# A nanobody against a Chlorobiaceae DUF4136 domain-containing protein

Target sequence: MPGGWTTFRSLSDSDQAVFREATSQLLGVKYEPLLVRTQVVAGMNYEYYCLAKVVAPKSTWYPVLVQIFKPLQGKAVVKQIIR

Starting nanobody, numbered sequentially along the chain: QVQLVESGGGLVQAGGSLRLSCAASGRIFSTGIVGWFRQAPGKEREIVGAIIWGGDVTYYADSVRGRVTISRDYAQNTVYLQMNSLKPEDTAVYYCAAFRIPISGGRSTGPGFDYWGQGTQVTVSS

Folding the sequences together gives this model.
Amino acid sequence: MPGGWTTFRSLSDSDQAVFREATSQLLGVKYEPLLVRTQVVAGMNYEYYCLAKVVAPKSTWYPVLVQIFKPLQGKAVVKQIIR
Amino acid sequence: QVQLVESGGGLVQAGGSLRLSCAASGRIFSTGIVGWFRQAPGKEREIVGAIIWGGDVTYYADSVRGRVTISRDYAQNTVYLQMNSLKPEDTAVYYCAAFRIPISGGRSTGPGFDYWGQGTQVTVSS
């Protein structure tokens, strides 16, 4: 039963842990999450406002949204990255 | 649109302090983010810290935590990076950048925009 989204806030230690868990397999881009908001579902939806940088010469930082779902049981997964 | 100009760089002895300024020409929205970045010779540009223009600091990198403070002055349209206890490894070109994600009805409507300054050199001698 989905709730509403919270406002954006700074990441707690648990928010950081969910981010790392879901993004640990992603390669080629460095993500720094700056803000997060959540929505209660059967589990938890997270939306992270991040700065991202392609791991390549001459790349620069750019903003993205990273959407993650943490199920009640199991590993957090990335659902969408919006650039 | 926003133009950013960094200033306050220079040569300083280890253990010293510097305050960098990021002066903006143009409006920074209250939900906008201003970040400080640095790039040492031969290294990738790294984030140092970030502040929400109308809010609080959201990030300090571990490498500088406890030694830097980000603040802003609304009247001067300026963000500051105060650096204390400087070390030779802090030698870099320092950049500020402004980022904005459009948010409507509590929902993000897309990635947003970024603007960068030209950088200011900080050199910390041993």

All structures and binding outcomes here are computed predictions, with no affinity measurements behind them.

## The CDR loops and the target's strands

In round 1, I52L with R100F is predicted to be strongly favorable for binding. In CDR2, leucine packs on target L35 as isoleucine did, while CDR3 position 100 trades a charge for a ring but still only grazes target Y49, and now P63. Elsewhere, the binder's T31 backbone gains a hydrogen bond to target Y49 and its V57 reaches target R9, though its R45 and T58 lose contacts. The gain may come from this reseating, and both mutations carry forward.

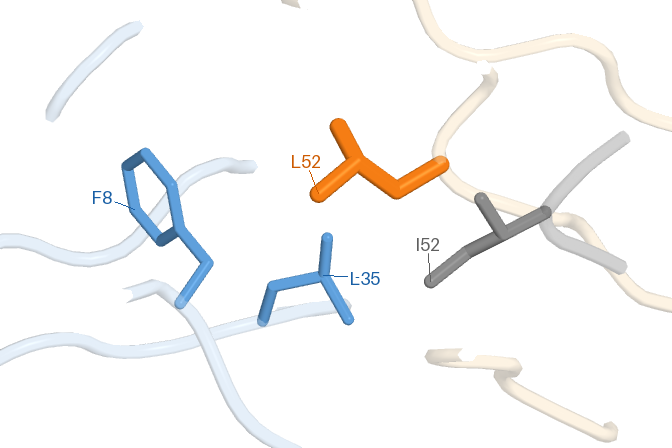
I52L beside target F8 and L35, with the old side chain gray, the new one orange and target residues blue. The close-ups each come from a single predicted structure, whose polar contacts are dashed; a bond that most other predictions lack is treated as absent in the text.

Round 2 tries T31I and A50L, and predicted affinity falls far below the best design so far. CDR1 position 31 loses its bond to target Y49, and the larger L50 in CDR2 makes only glancing contact with target L34 and L51. The pose shifts and contacts with the target's R9–S10 loop disappear, so the new side chains may not fit the existing arrangement.

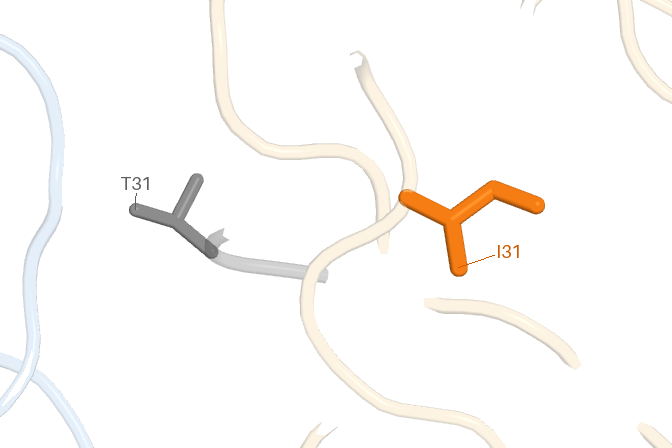
T31I, with the old binder laid onto the new pose.

Modelled binding by the round 3 variant, I33K with G106L, trails far behind. In CDR1, I33 had packed on target L34, L35 and Y49, and the CDR3 backbone at G106 had bonded to target R37. Now no reliable pose emerges. A charge on that hydrophobic patch is a plausible cause, as is losing glycine's flexibility.

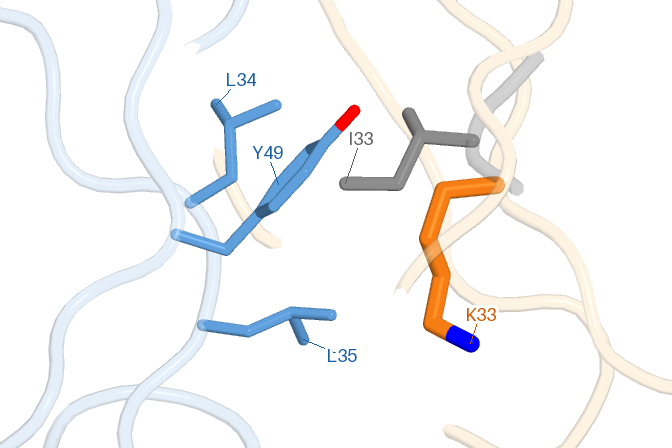
I33K with target L34, L35 and Y49.

Round 4 brings G32S in CDR1 and D114A in CDR3, and the computed verdict is stabilizing. Before and after, position 32 just brushes target Y49 and position 114 just brushes target W61, so the contacts don't explain the gain. The pair joins the best design so far.

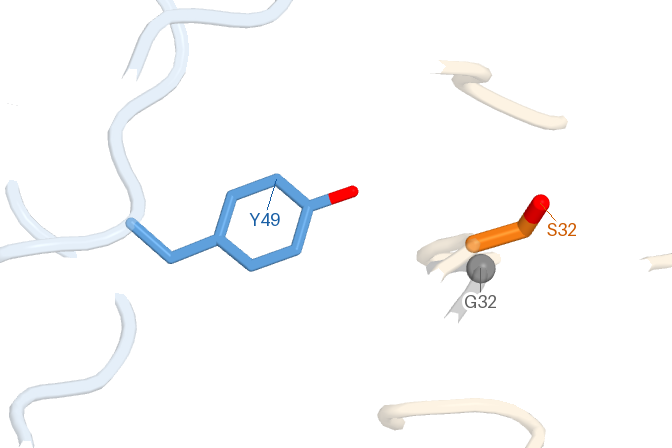
G32S beside target Y49.

## CDR2 and CDR3 side chains

With round 5's V57M and Y59H, both in CDR2, the target is expected to be held more weakly. Methionine keeps valine's packing on target R9 and L35 and adds S10, while histidine stays on target L34. A smaller, more polar ring may cover that leucine less well, though the mutations cannot be separated.

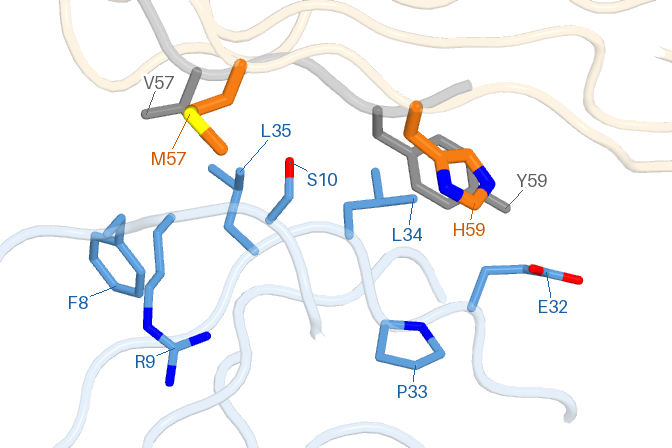
V57M and Y59H with target F8, R9, S10, L34 and L35.

For round 6, Y59P with F99L, the prediction is much poorer binding. Proline gives up the packing on target L34, and neighboring binder T58 loses its backbone bond to target S10. In CDR3, F99 had spanned target L51, W61 and P63; leucine gains a backbone bond to target Y49 but misses W61. Both losses of hydrophobic contact probably matter.

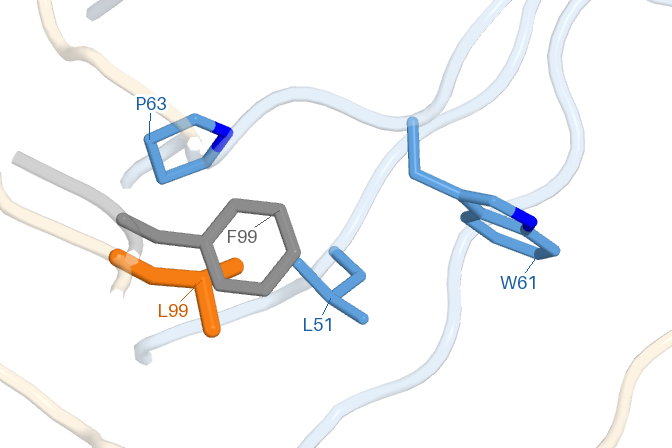
F99L with target L51, W61 and P63.

In round 7, S32T with S108I is predicted to be unfavorable. Threonine touches target Y49 as lightly as serine did. In CDR3, S108 had only skimmed target I82 and R83, whereas isoleucine packs on L65 and I82. The added packing brings no net benefit, and the contacts leave the decline unexplained.

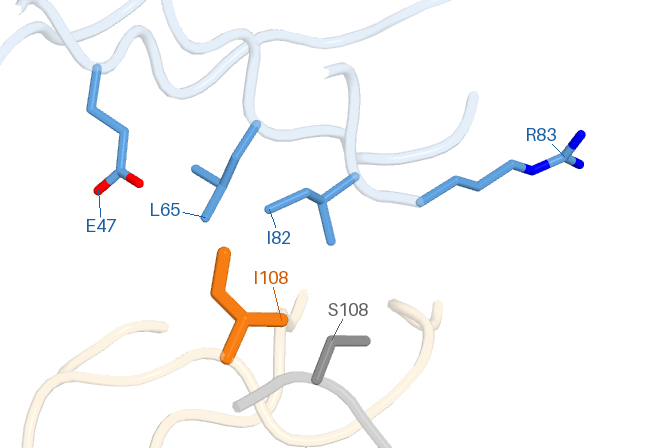
S108I with target L65, I82 and R83.

Round 8 pairs T31H with F99Y, and computed affinity drops sharply. Histidine preserves the backbone bond to target Y49. Tyrosine also bonds to Y49 through its backbone and packs on target L51, Y62 and P63, but it leaves W61, as does binder framework residue W116. Uncovering that tryptophan may be the main cost.

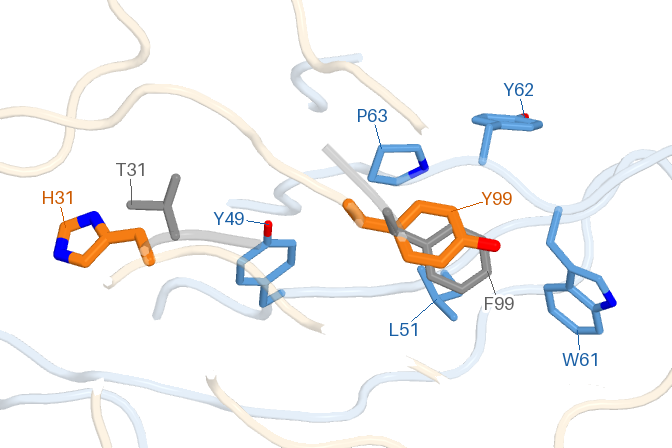
F99Y and T31H with target Y49, L51, W61, Y62 and P63.

Predicted binding by round 9's F100P and G110I variant falls short of the best design so far. Position 100 remains marginal, near target P63 and now Y49, and position 110 loses its faint contact with target R83. Adding proline and removing glycine both restrict the backbone, which could disturb CDR3's shape.

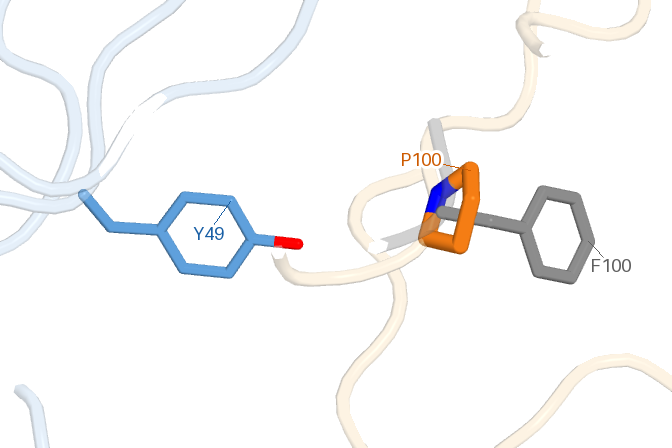
F100P beside target Y49.

Round 10, V57L with F99W, comes out strongly destabilizing in the model. Leucine keeps valine's contacts with target R9 and L35. Tryptophan retains target L51 and P63 but not W61, and the pose shifts. Binder R45, G106 and P111 gain contacts, while T31 leaves target Y49, L52 leaves L35 and I101 leaves P63. The larger ring may not fit where phenylalanine does.

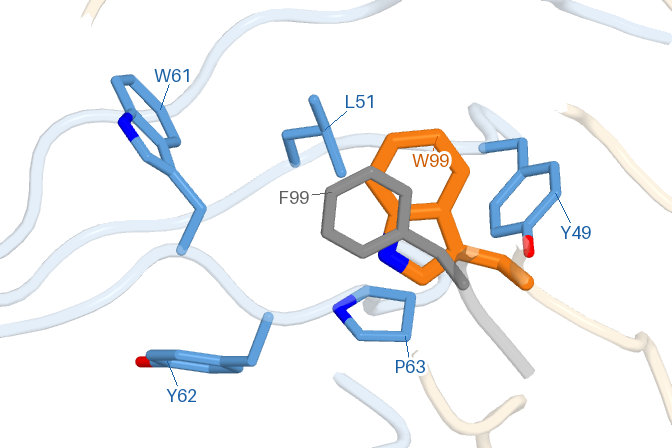
F99W with target Y49, L51, W61, Y62 and P63.

## From target L35 to its C-terminus

Should round 11's L52V and F113W be adopted, the expected grip on the target weakens. Valine packs on target L34 as well as L35, and CDR3 position 113 still only grazes target P63. However, binder V57 slips from target R9 to S10 and binder T58 loses its bond to S10, suggesting that CDR2 sits less well.

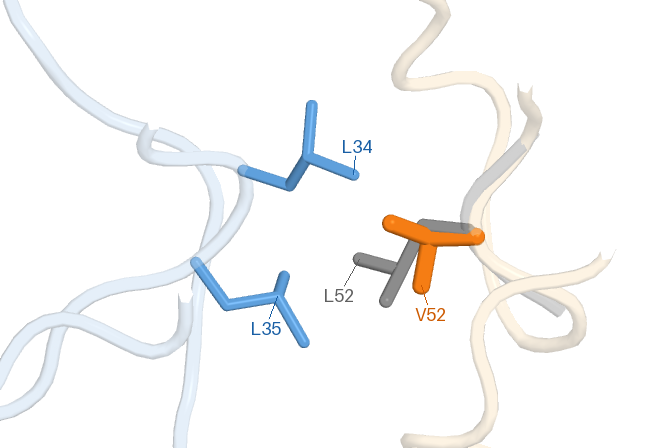
L52V with target L34 and L35, the old binder laid onto the new pose.

Round 12, L52N with P111V, gives poorer predicted binding. Asparagine still lies against target L35, but a polar amide is probably a worse partner for it than leucine. In CDR3, valine stays as loosely associated with target R83 as proline was, and binder T31 loses its bond to target Y49.

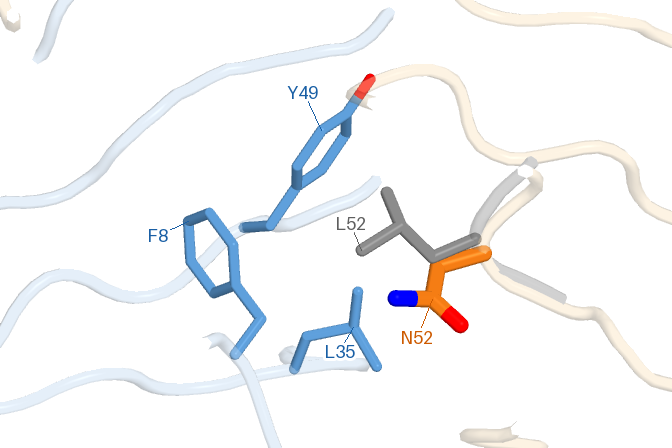
L52N with target F8, L35 and Y49.

In round 13, V57E with S108M is computed to be unfavorable. Glutamate keeps the packing on target R9 and L35 and adds hydrogen bonds to S10, including its backbone. Methionine packs on target L65, I82 and R83, well beyond serine's reach. The cost of taking a carboxylate out of water and ordering long side chains may outweigh these contacts.

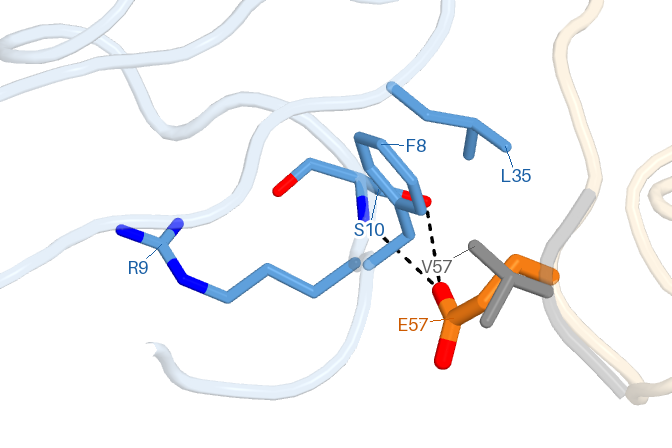
V57E with target F8, R9, S10 and L35.

Round 14 combines F99L with A114T, and predicted affinity is diminished. Leucine again bonds to target Y49 through its backbone and keeps L51 and P63, while both it and binder W116 come off target W61. Threonine hydrogen-bonds to the W61 backbone, which alanine only brushed, but this apparently cannot replace the aromatic packing.

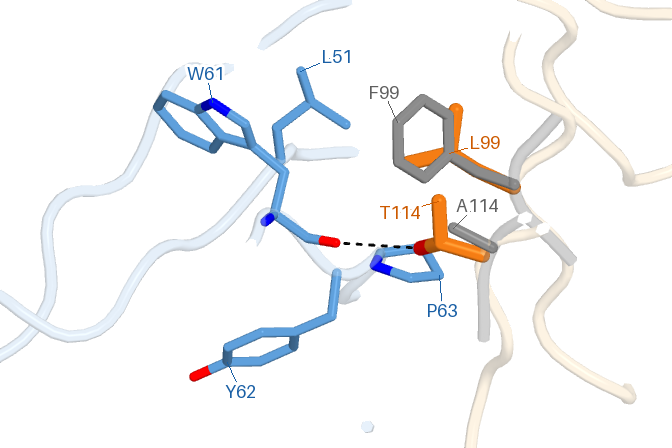
F99L and A114T with target L51, W61, Y62 and P63.

Modelled binding by round 15's G110Q and F113Y variant surpasses the best design so far, and both mutations are kept. These CDR3 positions remain at the fringe, near target R83 and P63 respectively. Binder S108 gains a hydrogen bond to the R83 backbone, while binder I33 leaves target L34 and binder I101 leaves Y49. The benefit may be indirect, through the loop's placement.

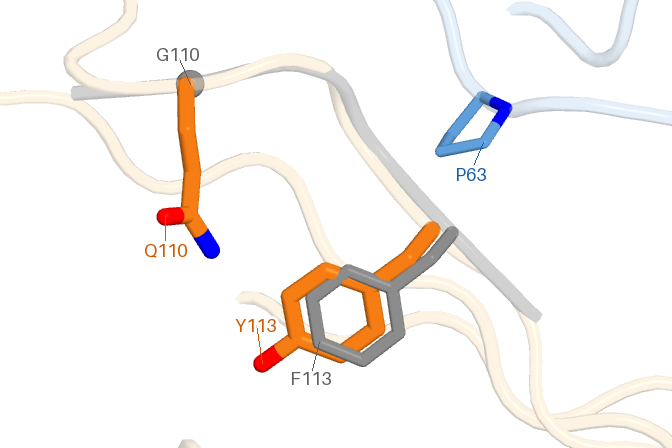
G110Q and F113Y, with target P63.

## The CDR1 edge

Round 16 tests T31D with P111S, and the predicted effect is destabilizing. Aspartate keeps the backbone bond to target Y49, and serine, like proline, only skims target R83. Binder I33 and I101 recover their packing on target L34 and Y49, but binder S108 loses its bond to R83, perhaps because the loop is looser without proline.

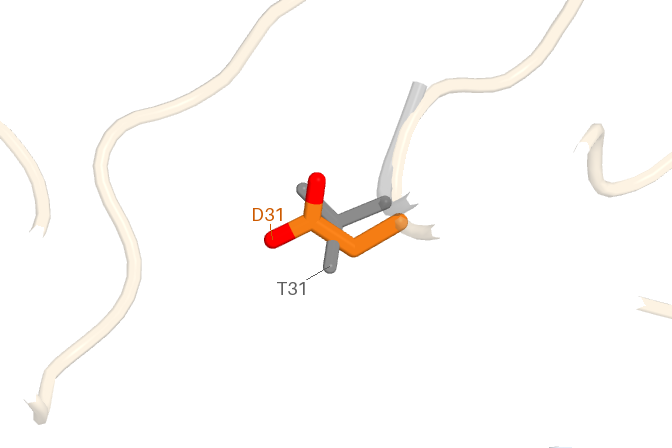
Close-up of T31D.

With round 17's F29S and T31D, the target is expected to be held about equally tightly, and the pair is not adopted. CDR1 position 29 has no stable target contact either way. D31 keeps its backbone bond, the same packing returns, and this time the S108 bond survives. Unless F29S is compensating, aspartate is tolerated and P111S is the likelier cause of the previous decline.

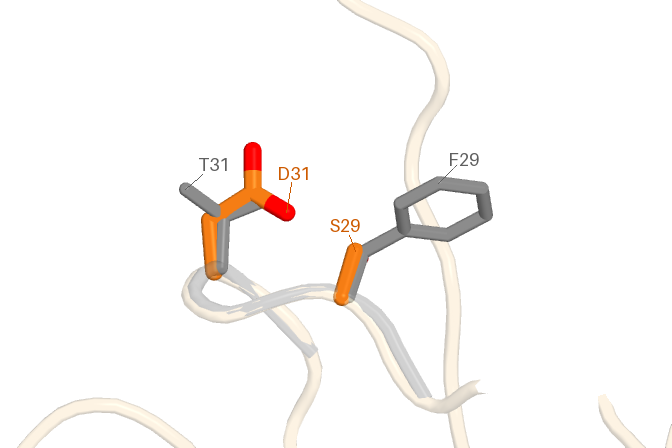
Close-up of T31D and F29S.

## What the target wants from a binder

The best design overall comes from round 15 and carries G32S, I52L, R100F, G110Q, F113Y and D114A. It has a confidently modelled interface and is predicted to bind far better than the start.

Final sequence: QVQLVESGGGLVQAGGSLRLSCAASGRIFSTSIVGWFRQAPGKEREIVGAILWGGDVTYYADSVRGRVTISRDYAQNTVYLQMNSLKPEDTAVYYCAAFFIPISGGRSTQPGYAYWGQGTQVTVSS

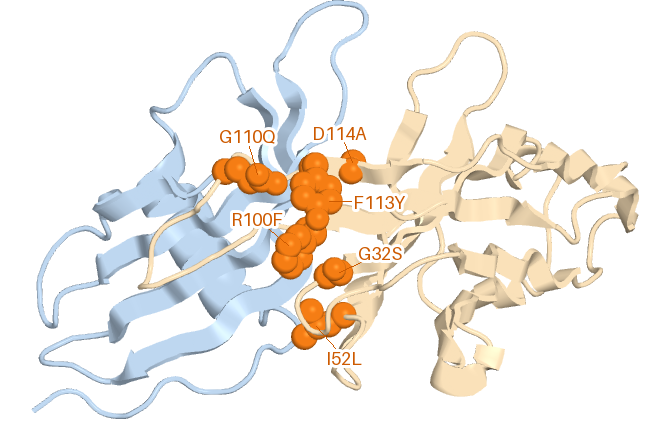
The final complex, target pale blue and binder pale orange, with side chains that differ from the start as orange spheres.

The predictions favor hydrophobic cover for the target's strands and W61, though mutations always came in pairs, so single-position preferences are inferences. Binder F99 spans target L51, W61 and P63, supported by framework F37 and W116. Leucine, tyrosine and tryptophan there all lose W61, and every variant carrying them fares worse. Binder I101 and I103 extend the cover to target L65.

Around target L34, L35 and Y49, the models favor aliphatic side chains at binder I33, I47, L52 and V57, and a tyrosine ring at 59. Hydrogen bonds secure the edges: the binder's T31 and T58 backbones meet target Y49 and S10, and a small polar S108 meets the target's R83 backbone, with P111 possibly holding the loop in place.

The predictions argue against charged or polar side chains at binder 33 and 52, proline at 59 or 100, larger residues at 57 and 108, and any mutation that gains a hydrogen bond at the expense of packing on target W61.